The target is a Holliday junction resolvase, an enzyme that cuts four-way DNA junctions. The binder is a nanobody of 118 residues.

Target sequence: MNSNNKGKNGERELATILREYGYDSRRGQQYCGSNGDADVVGIPGVHIECKRVERLNIYDAIEQSKNDARDGENPVVMHRRNRKEWLVTMPLDDWMKMYGKALHDN

Starting nanobody: QVKLEESGGGLVQAGGSLRLSCAASGRTSSLYLMGWFRQTPGKERELVAAINLIVGVTHYADSVKGRFTISRDNAKSTVYLQMNSLKPEDTAVYYCAARDLKYIEEYWGPGTQVTVSS

In silico complex, binder last:
């Protein structure tokens, strides 16, 4: 069993969960993934890096997300390890902008 | 840690209606998805309907769209399946299922028989 299969399974799991929340999500293009494709697509306004690993260098993953995000996309990392819930990590300034909009729209 | 208990199954004439209930008990606050599967002898379980408990999004198998409705009562940790315009091919054991993201667990009820006579 190779590491590509574990990563692909993590991406499928995440995409399934996001579809259960009502989004048209799926795995991004794998053979084009070095050039800005998100690991999981279908969430408007974000670029998702998906990490299904036991040890995560979160700053490297965030930098990857920043480098690959398209204009207007918020870079995020969605990640988990065995027996732990999915987490979302994003830059604080992007989070504060999103949080501020949510308060004004309510 | 979560226990599911179905009720409301039984025998009904074709064209009739039944309402299934699934009550969850235990650590129910971690559940994000609940739904119904059904199984006939010799076949695999198939999804019938599901509801996201957080945002309320529903999902249905094509074979039941327009006839079945899933709903929830979060205060009672209960989901319902309203089954209208029942057909003999809806005859099956109906299983409630639930999933959480916090503990990465799936839970299943013991099942309830629905029999639709022609």
């Amino acid at each position: 069993m190779n590491s590509n299969n574990k990563g692909k399974n993590g991406e499928r799991e995440l995409a399934t969960i996001l579809r259960e929340y009502g989004y048209d999500s799926r795995r991004g293009q794998q053979y084009c993934g070095s050039n800005g494709d998100a690991d999981v697509v279908g969430i408007p306004g974000v670029h998702i890096e998906c990490k299904r690993v036991e040890r995560l260098n979160i700053y490297d993953a965030i930098e990857q997300s920043k480098n690959d995000a398209r204009d207007g996309e918020n870079p995020v990392v969605m990640h988990r390890r065995n027996r732990k819930e999915w987490l979302v990590t994003m830059p604080l300034d992007d989070w504060m902008k999103m949080y501020g909009k949510a308060l004004h729209d309510n | 840690q979560v226990k599911l208990e179905e009720s409301g199954g039984g025998l009904v004439q074709a064209g009739g209606s039944l309402r299934l209930s699934c009550a969850a008990s235990g650590r129910t606050s971690s559940l994000y998805l609940m739904g119904w599967f059904r199984q006939t002898p010799g076949k695999e379980r198939e999804l019938v309907a599901a509801i996201n408990l957080i945002v309320g999004v529903t999902h249905y198998a094509d074979s039941v769209k327009g006839r079945f409705t899933i709903s929830r009562d979060n205060a009672k940790s209960t989901v319902y399946l309203q089954m209208n315009s029942l057909k003999p091919e809806d005859t099956a054991v109906y299983y409630c299922a639930a999933r959480d993201l916090k503990y990465i667990e799936e839970y299943w009820g013991p099942g309830t028989q629905v029999t639709v006579s022609s």

The site spans two stretches of the target. One comprises helical residues E13, T16, I17, R19, E20 and Y21, followed by G22 in a loop. The other comprises strand residue R80 and loop residues R83, K84, E85 and W86. Residues are numbered sequentially along each chain, not by an antibody convention.

The starting nanobody, our first lead, meets target E20 and Y21 mainly through CDR1 and CDR2, while its CDR3 reaches I17, E20 and R80. All mutations are in the nanobody. Every structure and binding effect described here is predicted by computation, not measured.

## Design 1: Y32L and L101E

With Y32L in CDR1 and L101E in CDR3, the design ranks lower than the current lead. Y32 hydrogen-bonds to target E20 and packs against E20 and Y21, whereas leucine keeps only the Y21 contact. L101 rests on target I17, but glutamate gives this up and lies near the like-charged E85.

Both the lost hydrogen bond and the repulsion may contribute. New contacts from binder Y103 to target I17 and E20, and from binder I104 to target R83, apparently do not compensate.

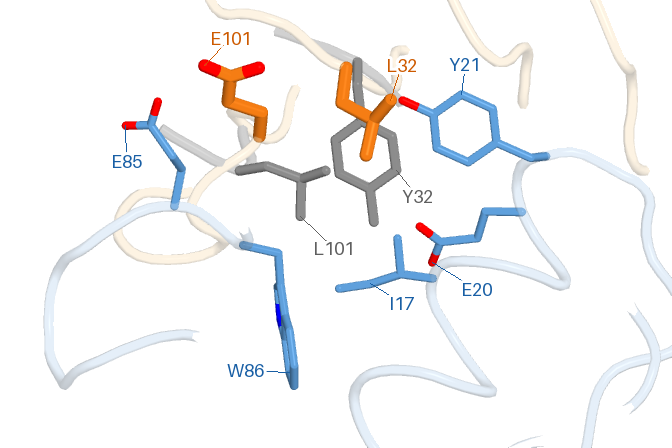
Y32L and L101E near target I17, E20, Y21, E85 and W86, with old side chains in gray, new ones in orange and target residues in blue. Here and below, any dashes link polar atoms that lie close in one sampled model; the discussion ignores those that don't recur across predictions.

## Design 2: Y32H and N52S

Pairing Y32H with N52S in CDR2 is strongly disfavored by the calculation. In the lead, N52 hydrogen-bonds to the backbone of target E20 and packs on Y21, so both mutations affect the same patch. Histidine and serine can form hydrogen bonds, but each is shorter than the residue it replaces and may fall short of its partner. The variant has no reliable pose, so its contacts cannot be read.

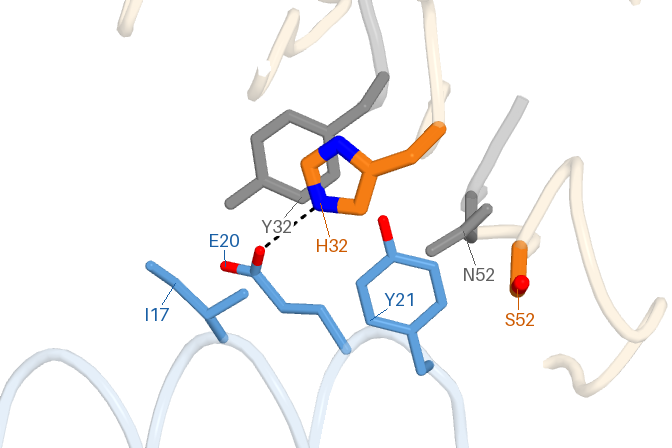
Y32H and N52S beside target I17, E20 and Y21.

## Design 3: Y32H and R99S

Y32H together with R99S in CDR3 is expected to hurt badly. R99 forms a salt bridge with target E20, and serine has neither the charge nor the length to do so. Altering Y32 as well may leave that glutamate poorly held, although the model is too uncertain to show this.

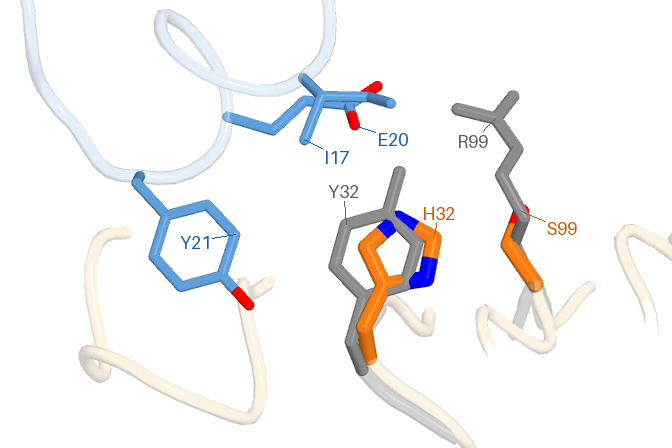
Y32H and R99S, superimposed on the lead's pose, near target I17, E20 and Y21.

## Design 4: H59S and L101M

When H59S in CDR2 accompanies L101M, predicted binding is essentially unchanged. H59 packs on target E20 and hydrogen-bonds to its backbone, while serine makes no lasting contact. Methionine at 101 leaves target I17 and only grazes Y21 and E85.

Unless the two effects cancel, neither H59 nor L101 seems essential: a residue can touch the target without contributing much. The starting design remains the lead.

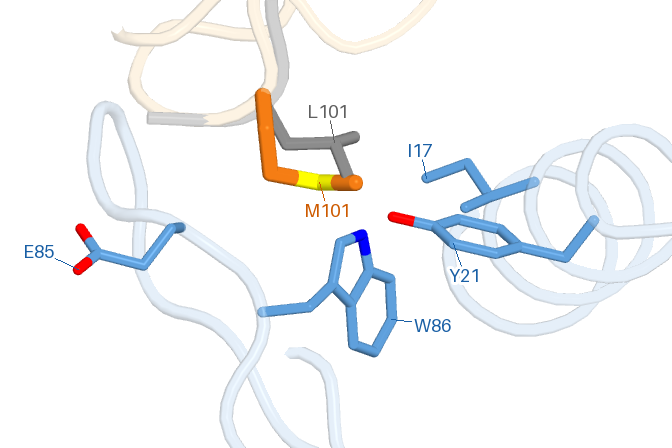
L101M among target I17, Y21, E85 and W86.

## Design 5: Y32N and I104A

The design carrying Y32N and the CDR3 mutation I104A ranks far lower. Asparagine lacks the ring that Y32 lays against target E20 and Y21, and alanine removes most of the side chain that I104 places on target R80. No dependable pose emerges, perhaps because packing is reduced on both parts of the site at once.

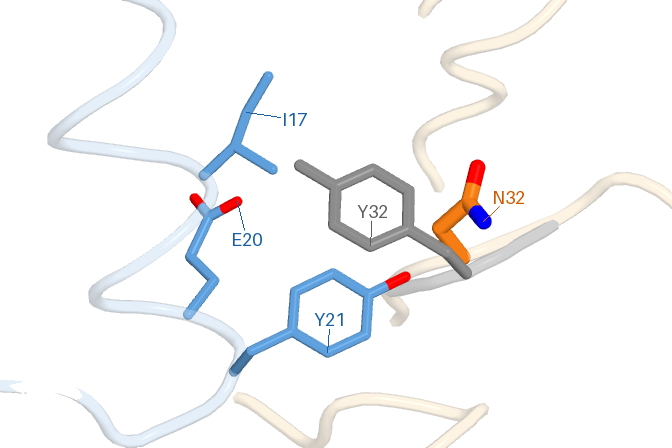
Y32N, superimposed on the lead's pose, with target I17, E20 and Y21.

## Design 6: I54F and R99L

I54F in CDR2 and R99L are predicted to destabilize the complex severely. I54 packs on target Y21, and phenylalanine stays nonpolar but needs more room. Leucine at 99 cannot form the salt bridge to target E20. That loss could be enough by itself, so this variant, whose placement is uncertain, says little about a ring at 54.

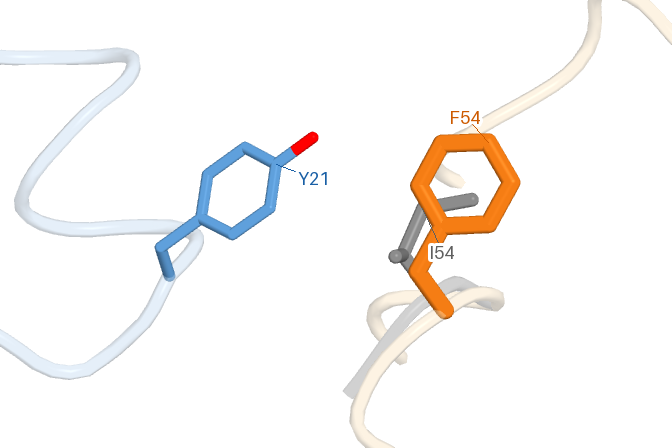
I54F, superimposed on the lead's pose, next to target Y21.

## Design 7: Y32L and V57N

Combining Y32L with V57N in CDR2 greatly reduces predicted binding. V57 provides a small nonpolar surface against target Y21 and G22, where a polar amide may be a poor substitute. Y32L retained a defined pose in design 1, but here none is found. This casts suspicion on V57N, though the differing partner mutations prevent a firm conclusion.

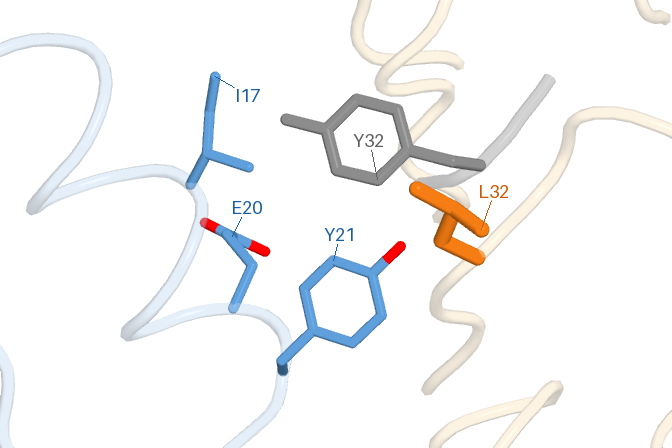
Y32L near target I17, E20 and Y21.

## Design 8: Y32F and I54M

The calculation strongly disfavors Y32F with I54M. Phenylalanine keeps the ring of Y32 but lacks the hydroxyl needed to hydrogen-bond to target E20. Methionine replaces the branched isoleucine on target Y21 with a more flexible chain. Both changes look conservative, and without a trustworthy pose the size of the penalty remains unexplained.

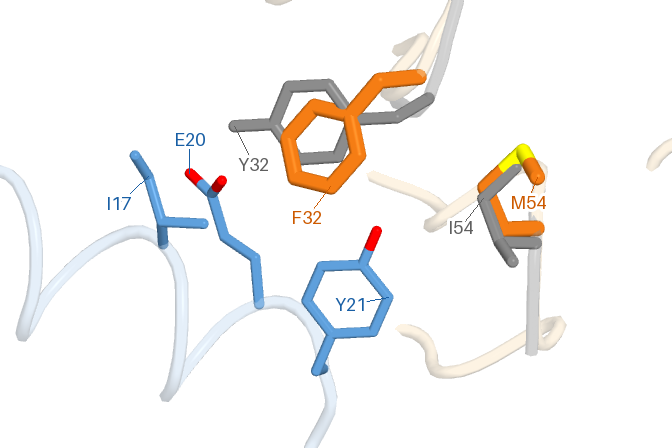
Y32F and I54M alongside target I17, E20 and Y21.

## Design 9: N52V and R99A

N52V plus R99A ranks far below the current lead. Valine's side chain cannot hydrogen-bond to the backbone of target E20, and alanine cannot pair with its carboxylate. The nanobody finds no clear position, plausibly because it loses polar anchors on both parts of that residue.

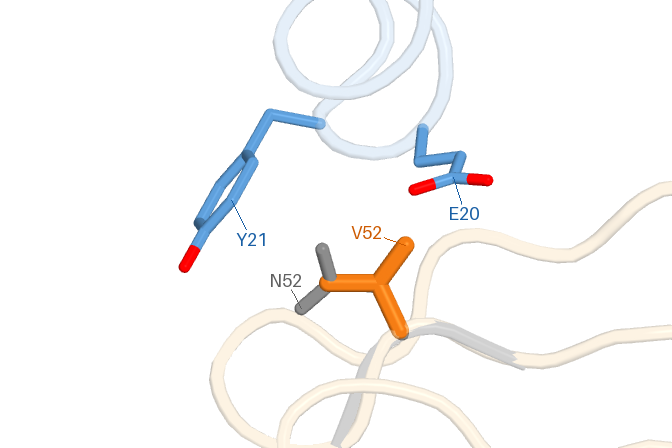
N52V, superimposed on the lead's pose, facing target E20 and Y21.

## Design 10: V57W and R99Y

Introducing V57W and R99Y is expected to hurt considerably. Tryptophan is much larger than the valine lying against target Y21 and G22 and may crowd them. Tyrosine at 99 could donate a hydrogen bond to target E20, but it has no positive charge. The pose is unresolved, and the two effects cannot be separated.

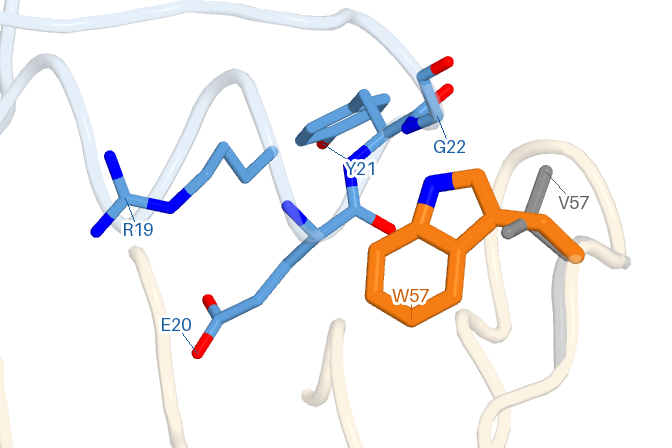
V57W, superimposed on the lead's pose, with target R19, E20, Y21 and G22.

## Design 11: Y32H and V57I

For Y32H with V57I, predicted binding is reduced. H32 packs on target Y21 but loses the tyrosine's hydrogen bond and packing with E20. I57 still touches target G22 but no longer Y21, so the larger side chain yields no extra contact.

A defined pose survives here, which suggests that the larger penalties in designs 2 and 3 also involve N52S and R99S.

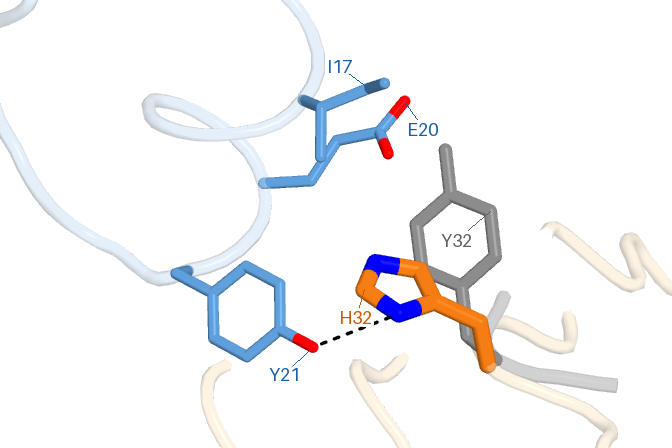
Y32H against target I17, E20 and Y21.

## Design 12: N52S and I104N

N52S and I104N together are strongly disfavored. Serine may be too short to reproduce N52's hydrogen bond to the backbone of target E20, and asparagine puts a polar group where I104 packs on target R80. Y32 and R99 are both present, yet no credible pose is obtained, so they appear insufficient on their own.

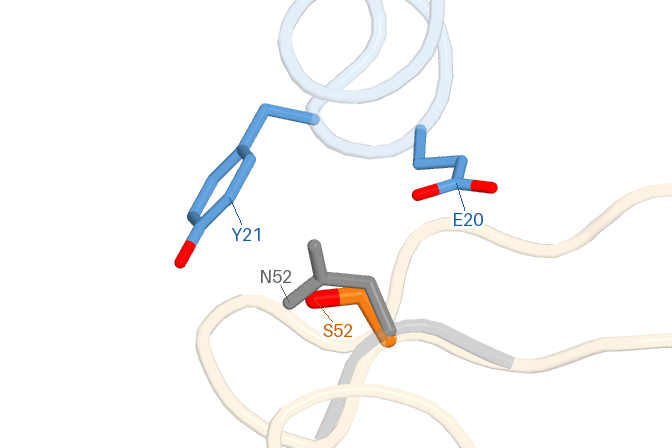
N52S, superimposed on the lead's pose, near target E20 and Y21.

## Design 13: N52D and V57P

With N52D and V57P, both in CDR2, the design ranks much lower. Aspartate resembles asparagine in shape, but it lacks the amide hydrogen-bond donor and brings a negative charge toward target E20. Proline restricts the backbone where V57 meets target Y21 and G22. Either could disturb the loop, but the model is too ill-defined to tell.

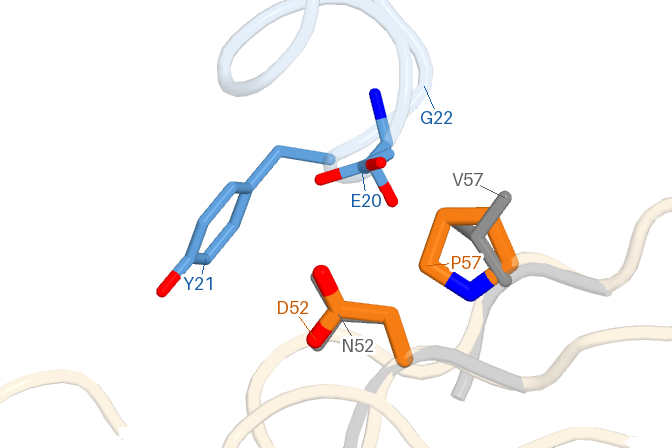
V57P and N52D, superimposed on the lead's pose, beside target E20, Y21 and G22.

## Design 14: L101K and I104Y

L101K and I104Y, both in CDR3, are predicted to stabilize the complex. Where I104 touches only target R80, tyrosine packs on I17, R80, E85 and W86 and hydrogen-bonds to the backbone of W86. K101 gives up the leucine's contact with I17 and lightly brushes target K84, E85 and W86. Binder Y103 also gains packing on target R83.

The tyrosine at 104 is the likelier source of the gain, since its ring links both stretches of the site and its hydroxyl can engage the backbone. Lysine may suit the vicinity of E85, however, and neither mutation is tested alone. This design becomes the current lead.

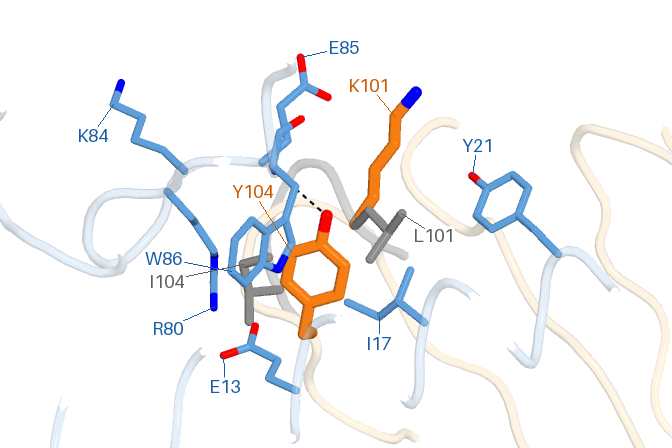
I104Y and L101K among target E13, I17, Y21, R80, K84, E85 and W86.

## Design 15: R99K and Y103D

Adding R99K and Y103D to the new lead improves predicted binding. Lysine preserves the salt bridge with target E20, unlike the uncharged residues tried at 99. D103 keeps the backbone hydrogen bond that Y103 makes to target R80 but loses the packing on R83.

The contacts alone do not explain the gain. An aspartate may be electrostatically comfortable near those two arginines, although no salt bridge to either appears. Both mutations are carried forward in the current lead.

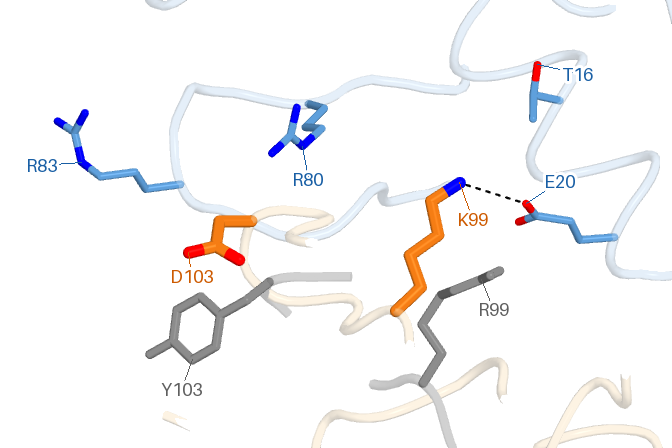
Y103D and R99K with target T16, E20, R80 and R83.

## Design 16: Y32H and Y104L

Y32H with Y104L ranks far lower than the current lead. H32 hydrogen-bonds to target E20 this time, but lacks the tyrosine's packing on E20 and Y21. L104 packs on target E13 and I17, losing the contacts with R80, E85 and W86, including the hydrogen bond.

Binder K101 now packs on target E85 and forms a salt bridge with it, and binder K102 gains a backbone hydrogen bond to target R80. These evidently do not offset the loss of the two tyrosines, and the lead stands.

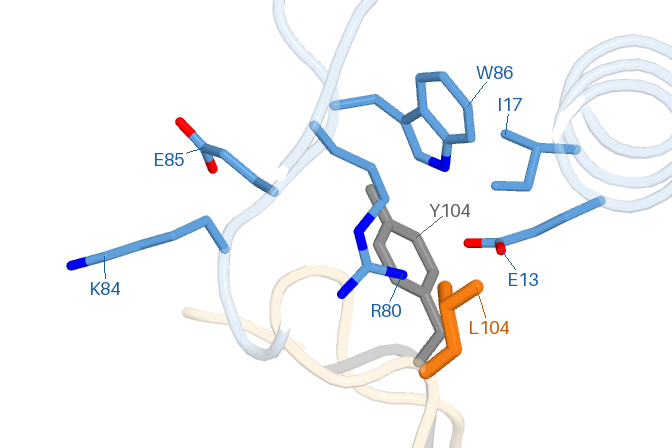
Y104L near target E13, I17, R80, K84, E85 and W86.

## The resulting nanobody

Design 15 is the best overall. It carries R99K, L101K, Y103D and I104Y, all in CDR3, and ranks far higher than the starting design. Its interface is predicted with moderate confidence.

Final sequence: QVKLEESGGGLVQAGGSLRLSCAASGRTSSLYLMGWFRQTPGKERELVAAINLIVGVTHYADSVKGRFTISRDNAKSTVYLQMNSLKPEDTAVYYCAAKDKKDYEEYWGPGTQVTVSS

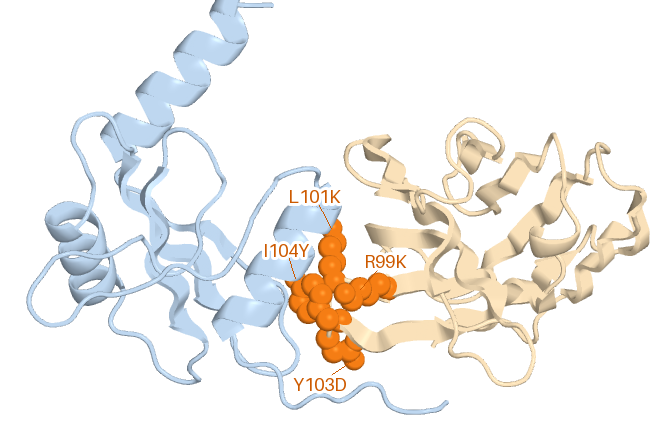
The whole final complex, with the target in pale blue, the nanobody in pale orange and side chains that differ from the start as orange spheres.

## What the target wants

The predictions favor a binder that surrounds target E20 and Y21. Binder Y32 supplies a ring and a hydrogen bond, N52 an amide directed at the E20 backbone, and position 99 a positive charge, with lysine in the best design. L33 packs on E20, while the compact nonpolar I54, V55 and V57 cover Y21. H59 appears more dispensable.

On the other part of the site, the predictions favor tyrosine at binder position 104, spanning target I17, R80, E85 and W86. Binder K102 and D103 add backbone hydrogen bonds to target K84 and R80, respectively, and lysine is accommodated at 101.

The changes to avoid are replacing Y32 or N52, removing the charge at 99, placing an acid at 101 near target E85, and using a small or polar aliphatic residue at 104. No replacement tried at 54 or 57 is favored either. Because every design changes two positions, these preferences are inferred from patterns across designs and are not established for single mutations.